Single replacements in a minibinder against a CopY family regulator

Target sequence: MLGSVEQPVLEALWEKGSLTGRELYEEVRRSKALAYTTVLTTVGRMVKKGILKRKKVDGLYYYEPAMIKSEFERQSASAVIKGIFEISTGHAVSAFVDTLSQWDESKLNEIMGIIEKRRKAEGR

Starting binder sequence: SPELERAARQAVRQAVTELDKAADRGEATDEMNNLFQDIVDTVYDIIDGEGDRDEKLAEALRLATELLNAIAAQ

Predicted starting complex, target first:
């Protein structure tokens, strides 16, 4: 079973063929009020799971479905795809960041300095 | 490295926040989307235990910083 983000992504790609991440967001937001990064995170996981293919054309990522709609619907009826989509709804980027407090540009610059020092110390 | 992990998580959180704001203003670009997809790939590698963890954390931090700079340049 597709999640609330995955379904409109696939529908847009089956209809439009190949789209960039920004174009995918624009298609999805016509039917769902979702954060931009939620859509892109879901798309990234769908690529890792083989539901979508990603390629770079003229320096930009483009996405397309890995299978045509009739084939996807056939495999969904067999429940093979269900396990893949259930994993992707974990919202990995949200989980990765959920425990952090608000921060600003000066903090980011400070942290980059620390990382640069560590790279030098670790051996070049 | 706990310090590196905290830095990477903070940078990615800020990048998520700022990219969502840019998208709400109609200012998200395909270059920003590429950077964010590279962040997502790296975060999934960290979660899945693929590759060296500190190298992946440093990469996530670098990509998030690059994305934040691209957004700020708008």
């Amino acid at each position: 079973m597709l999640g609330s983000v995955e379904q409109p992504v696939l529908e847009a790609l089956w209809e439009k063929g190949s789209l960039t991440g920004r174009e995918l967001y624009e298609e999805v937001r016509r039917s769902k009020a979702l954060a931009y990064t939620t859509v892109l995170t879901t798309v990234g996981r769908m690529v890792k799971k083989g539901i979508l293919k990603r390629k770079k054309v003229d320096g930009l990522y483009y996405y397309e479905p890995a299978m045509i709609k009739s084939e996807f619907e056939r495999q969904s009826a067999s429940a093979v795809i269900k396990g893949i989509f259930e994993i992707s709804t974990g919202h990995a980027v949200s989980a990765f960041v959920d425990t952090l407090s608000q921060w600003d540009e000066s903090k980011l610059n400070e942290i980059m300095g620390i990382i640069e020092k560590r790279r030098k110390a670790e051996g070049r | 490295s706990p310090e590196l992990e905290r830095a990477a998580r903070q940078a990615v959180r800020q990048a998520v926040t700022e990219l969502d704001k840019a998208a709400d203003r109609g200012e998200a670009t395909d270059e920003m989307n590429n950077l964010f997809q590279d962040i997502v790939d790296t975060v999934y590698d960290i979660i899945d235990g693929e590759g060296d963890r500190d190298e992946k954390l440093a990469e996530a931090l670098r990509l998030a910083t690059e994305l934040l700079n691209a957004i700020a340049a708008q």

The target is a CopY family transcriptional regulator, or possibly one domain of it, from unclassified Candidatus Aminicenantes. The binder has 74 residues and engages it mainly through its first two helices. One part of the target site comprises the helical residues Y36, T37, L40 and T41, with Y61 and Y63 on a neighboring strand and the basic R22, R45, K48 and R54 nearby. The other is a hydrophobic patch formed by A92, V93, F96, V97 and L100.

All structures and binding effects are computed with a model, and none is measured. Each round makes one replacement in the parent, the best design up to that point.

Round 1. Q37E alters a residue in binder helix 2 that packs against target L40, Y61 and Y63 and hydrogen bonds to Y63 and the L40 backbone. The variant is predicted to underperform the parent. Glutamate keeps the packing and the bond to Y63 but loses the backbone bond. The likely reason is that an amide can donate a hydrogen to a backbone carbonyl, whereas a carboxylate cannot.

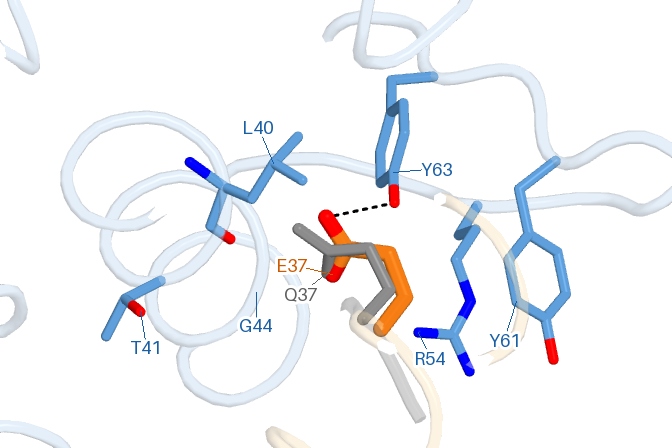
Q37E near target L40, Y61 and Y63, with the old side chain in gray, the new one in orange and target residues in blue. Dashes in these pictures mark polar contacts in a single prediction; the text goes by what most predictions agree on, which may be fewer bonds.

Round 2. D48Y replaces an aspartate in binder helix 2 that forms a salt bridge with target R45. Predicted binding drops. The tyrosine lies against target I115 and R119 instead, and binder V40 and Y44 lose contact with target T41. An aromatic ring probably compensates poorly for an acid beside this basic part of the target.

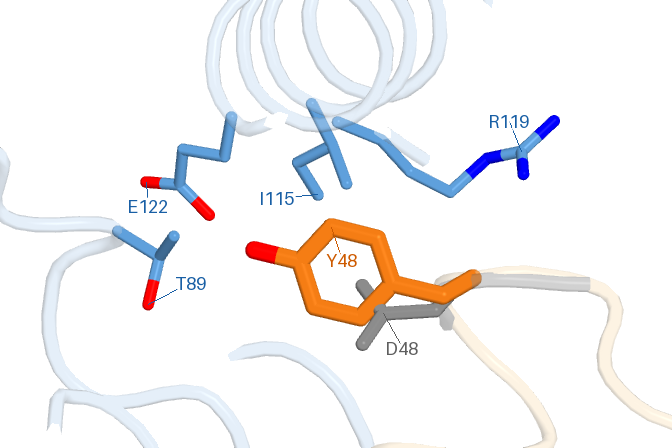
D48Y with target I115, R119 and E122, the old binder overlaid on the new pose.

Round 3. D41T replaces another acid in binder helix 2, the salt-bridge partner of target R54. In the model, the variant grips the target about as well as the parent. Threonine hydrogen bonds to R54, while binder D48 switches from target R45 to K48. A neutral polar partner appears sufficient for R54.

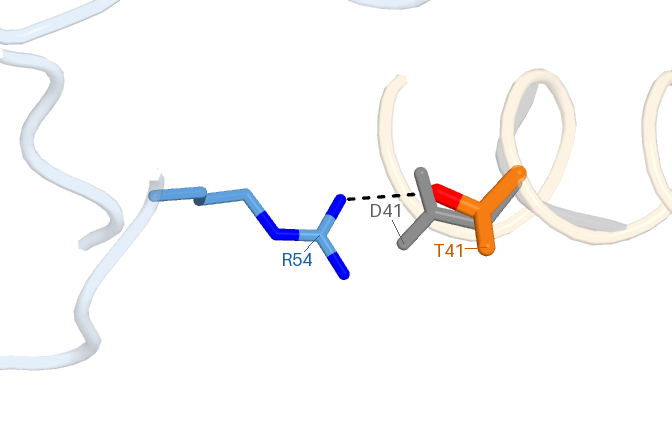
D41T with target R54, the old binder overlaid on the new pose.

Round 4. L19Q puts a polar side chain in binder helix 1, where leucine rests on target Y36 and T37. The variant is predicted to match the parent. Glutamine touches only T37, which suggests that the leucine's contact with Y36 contributes little in this pose.

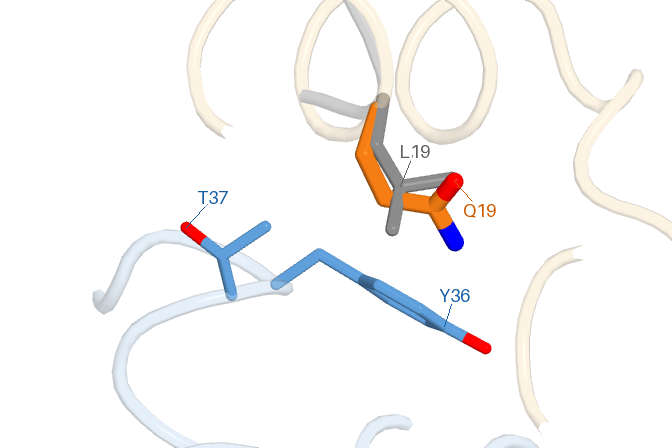
L19Q beside target Y36 and T37.

Round 5. N34Y changes an asparagine in binder helix 2 that hydrogen bonds to the backbone of target G59 and Y61 and packs against L60 and Y61. Computed binding falls sharply. Tyrosine still touches Y61 and reaches target K56, hydrogen bonding to it, but both backbone bonds are gone. A short amide can both donate and accept at a strand edge, an arrangement that a long ring probably cannot reproduce.

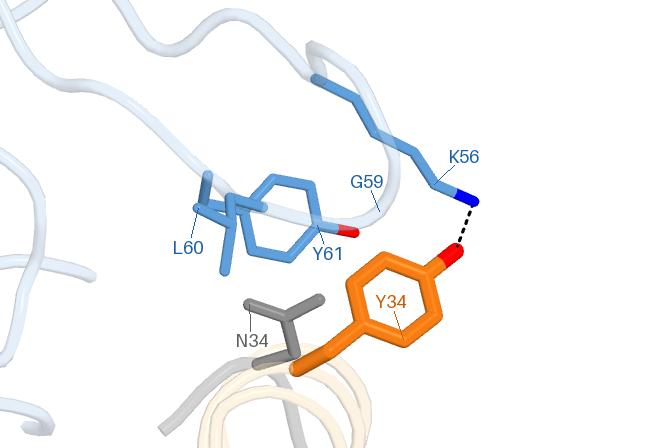
N34Y among target K56, G59, L60 and Y61.

Round 6. R13K exchanges one basic residue for another in binder helix 1, where arginine lies across target V97 and L100. The predicted grip is about the same. Lysine retains only the V97 contact. The arginine forms no salt bridge with the target, and its guanidinium group seems dispensable.

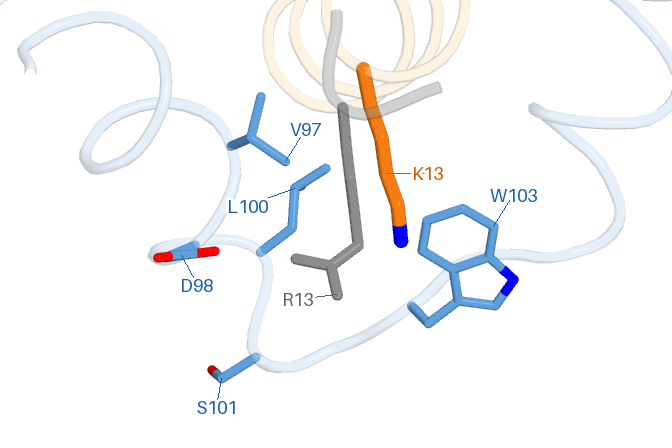
R13K near target V97, L100 and W103.

Round 7. N33Y enlarges a residue in binder helix 2 that hydrogen bonds to target Y36 and packs against Y36 and L40. The variant is expected to bind less well than the parent. Tyrosine only grazes those two residues, and binder D38 loses its packing on target Y61, although binder Q37 gains a bond to target R54. The ring apparently gives up the asparagine's contacts without finding a snug place of its own.

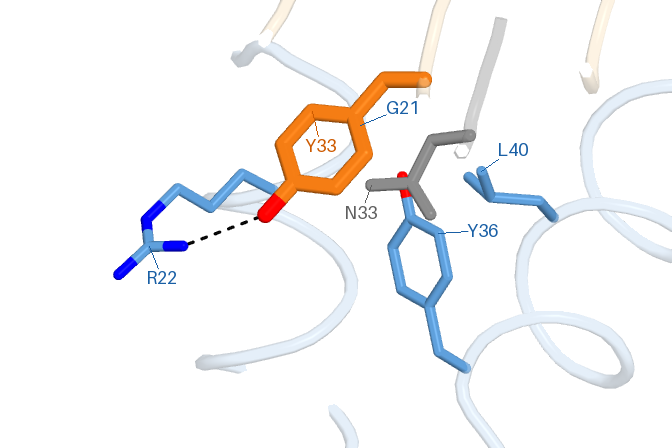
N33Y with target G21, R22, Y36 and L40.

Round 8. V16I adds a methylene group to a valine in binder helix 1 that touches target T37. Predicted binding stays level. Isoleucine keeps T37 and also reaches target V97, so there seems to be room for a slightly larger hydrophobic residue but no clear benefit.

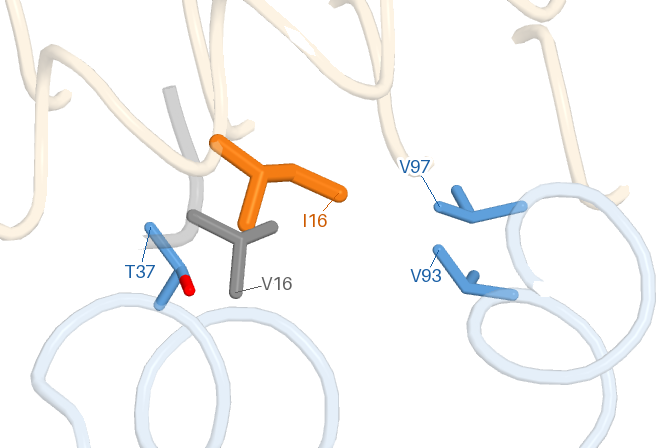
V16I near target T37, V93 and V97.

Round 9. N33W returns to the binder asparagine that contacts target Y36 and L40. The modelled grip is about equal to the parent's. Tryptophan packs against target G21, Y36, L40 and Y63 and hydrogen bonds to Y63, while binder Q37 loses its packing on Y63. These broader contacts may offset what is lost, as those of tyrosine do not. Size alone therefore does not explain the behavior of this position.

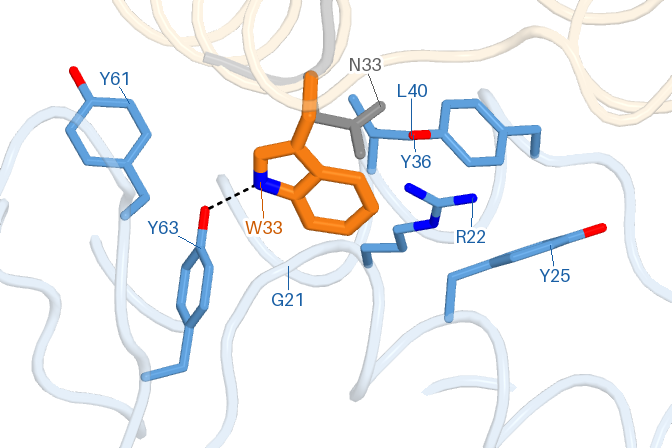
N33W among target G21, Y36, L40 and Y63.

Round 10. R9E reverses a charge in binder helix 1, where arginine hydrogen bonds to the backbone of target F96 and packs against F96 and L100. The variant is predicted to perform on a par with the parent. The pose shifts, and glutamate lies against target L100 and W103. Neither the positive charge nor the backbone bond appears essential, perhaps because the binder can settle differently on this patch.

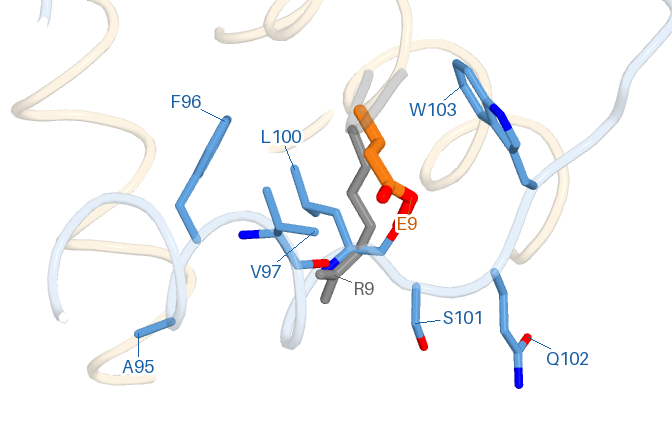
R9E near target F96, L100 and W103.

Round 11. Q37D places a shorter, acidic residue at the binder glutamine that links the target L40 backbone to Y61 and Y63. Computed binding drops. Aspartate touches Y61 and still hydrogen bonds to Y63, but has no contact with L40. Both acids thus keep the Y63 bond and fare worse, pointing to the L40 backbone bond, or the absence of charge, as what matters.

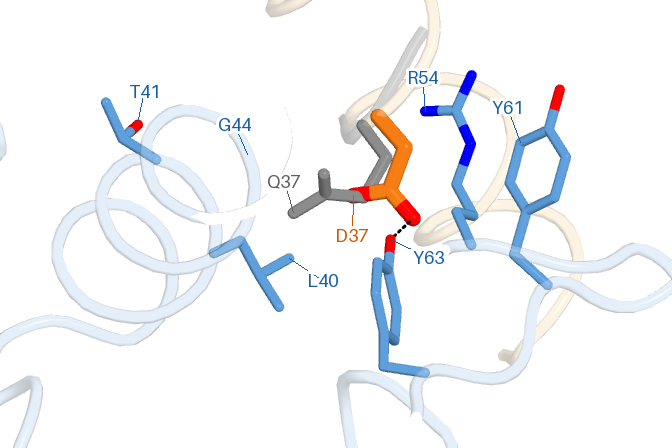
Q37D with target L40, Y61 and Y63.

Round 12. R13F substitutes an aromatic ring for the binder arginine on target V97 and L100. The variant is predicted to grip about as well as the parent. Phenylalanine touches only L100, and the pose shifts so that binder V16 and F36 meet target F96 while binder V40 and Y44 leave target T41. Gains and losses may cancel, and together with R13K the result suggests a permissive position.

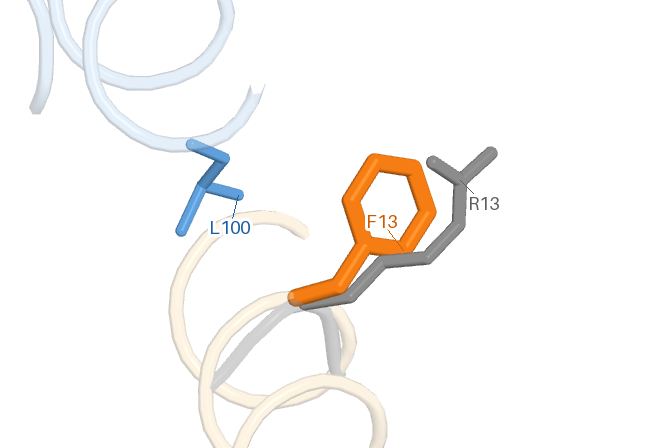
R13F with target L100, the old binder overlaid on the new pose.

Round 13. Q10E adds a negative charge to binder helix 1, at a glutamine that touches target L100. The variant matches the parent in predicted binding. Glutamate makes no persistent contact with the target, so the original contact is probably peripheral.

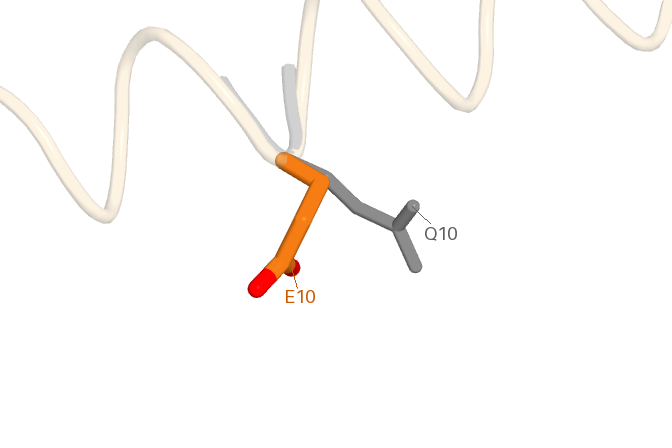
Q10E, with the old binder overlaid on the new pose and no target residue near enough to draw.

Round 14. Q37Y introduces a ring in place of the binder glutamine nestled against target L40, Y61 and Y63. Predicted binding falls steeply. The model cannot place this variant on the target with confidence, so no new contacts can be assigned. Tyrosine may be too bulky for the space, and like the two acids it lacks the amide that suits the L40 backbone.

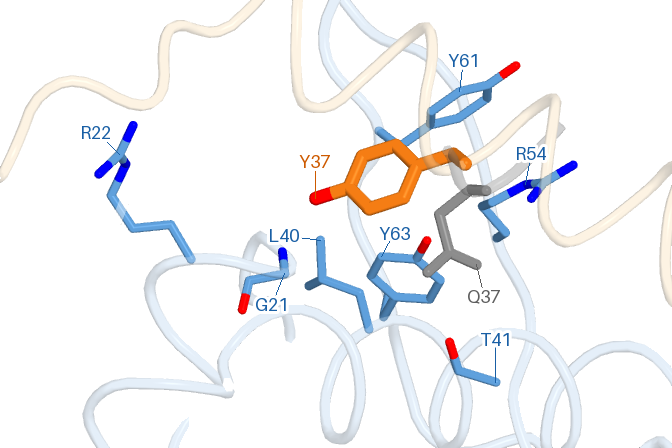
Q37Y with target L40, R54, Y61 and Y63.

Round 15. L19V shortens the leucine in binder helix 1 that contacts target Y36 and T37. The variant is predicted to grip the target better and becomes the parent. Valine touches only Y36, and the pose shifts. Binder A23 now packs against target Y25 and hydrogen bonds through its backbone to target R29. Binder N33 gives up its side-chain contacts with Y36 and meets target G21, and binder D45 loses its salt bridge with target K48. The compact side chain may let this end of the helix settle against the target, which the longer glutamine of round 4 does not.

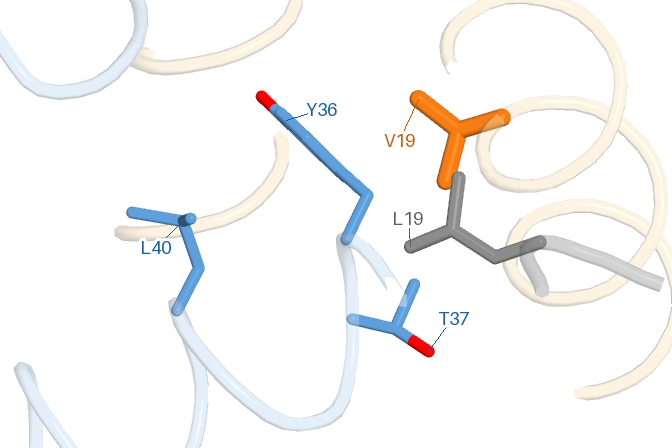
L19V near target Y36, T37 and L40.

Round 16. D38Y, made in the L19V parent, replaces an aspartate in binder helix 2 that both hydrogen bonds to and packs against target Y61. The variant is predicted to underperform the parent by a wide margin. Tyrosine still touches Y61 but hydrogen bonds to target K56 instead. The pose shifts, undoing the contacts of binder A23 with target Y25 and R29 and of binder D30 with target T20. The lost Y61 bond and the displacement probably outweigh the few contacts gained elsewhere.

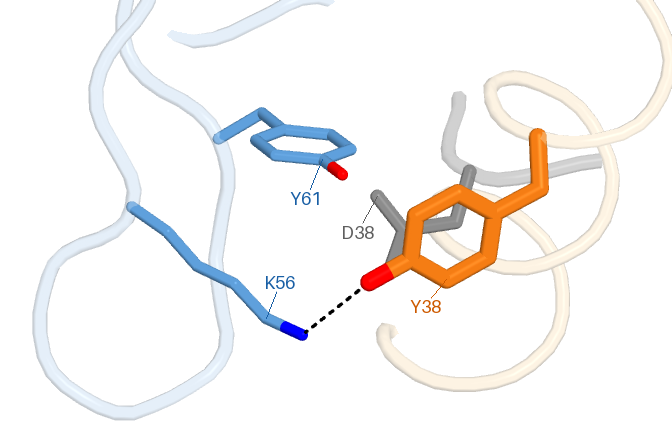
D38Y beside target K56 and Y61.

Round 17. V43I enlarges a valine in binder helix 2 that, in the current parent, rests on target F96. Computed binding is unchanged. Isoleucine keeps F96 and adds target V93. As with V16I, the hydrophobic patch seems to accept extra carbon without rewarding it.

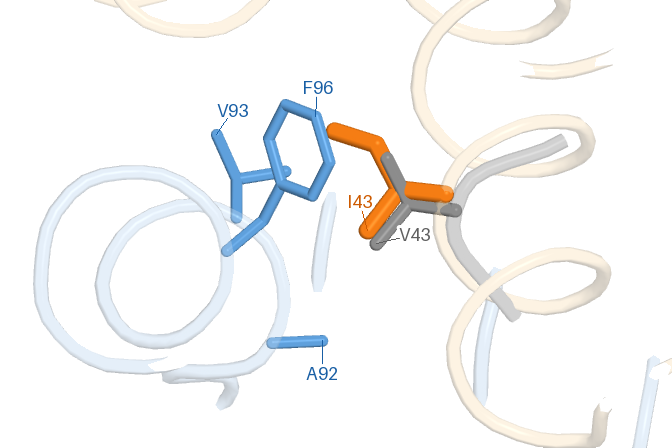
V43I against target A92, V93 and F96.

Round 18. N33S shortens the binder asparagine, which now packs against target G21 and hydrogen bonds to target Y36 through its own backbone. The predicted grip improves, and L19V+N33S becomes the parent. Serine preserves both contacts and adds packing against target R22. With the amide no longer bonding to Y36, a smaller residue may fit more closely. The rings tried here bring no gain, although they were assessed before L19V changed the pose.

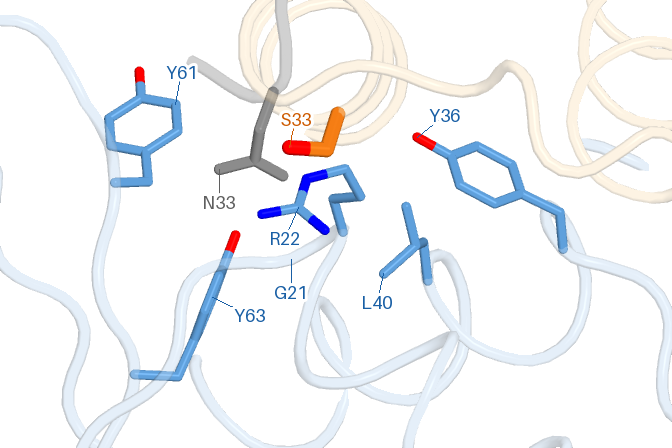
N33S near target G21, R22 and Y36.

Round 19. Y44M replaces a tyrosine in binder helix 2 that packs against target K48 and A92. The variant is predicted to bind as well as the parent, which is retained. Methionine keeps K48 and trades A92 for target R45. A flexible nonpolar chain can plausibly lie along the aliphatic parts of these basic residues, making the ring unnecessary.

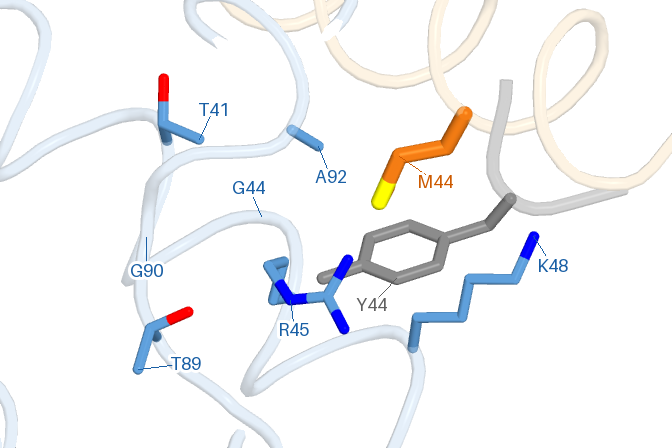
Y44M among target R45, K48 and A92.

The best design overall is L19V+N33S, which is predicted to bind far better than the starting binder and has a confidently modelled interface.

Final binder sequence: SPELERAARQAVRQAVTEVDKAADRGEATDEMSNLFQDIVDTVYDIIDGEGDRDEKLAEALRLATELLNAIAAQ

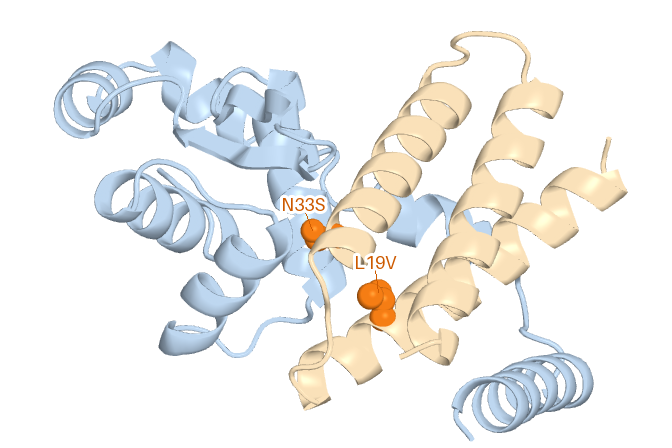
The final complex, with the target in pale blue, the binder in pale orange and the side chains that differ from the start as orange spheres.

Against this target, the predictions favor above all a precise polar fit between binder helix 2 and the region around target Y61. Binder N34 supplies a short amide for the G59 and Y61 backbone, Q37 a longer amide for the L40 backbone, and D38 a small acceptor for Y61. Tyrosine at any of the three brings a large predicted loss, and acids at position 37 are also disfavored. Near target R45 and K48, an acid at binder position 48 is preferred to tyrosine.

The predicted gains come from smaller side chains near target Y36 and G21, namely valine at binder position 19 and, in that background, serine at 33. Tyrosine at 33 is best avoided, and tryptophan offers no advantage.

In the final model, binder V12, V43, I46, I47 and L57 cover the target's hydrophobic patch, F36 and V40 pack against target L40 and T41 respectively, D20 hydrogen bonds to target T37, and D30 pairs with target R22. Of these only V43 is varied, so their importance is inferred from the structure. Binder positions 9, 10, 13, 16, 41, 43 and 44 tolerate the replacements tried, and added contacts there do not by themselves improve predicted binding.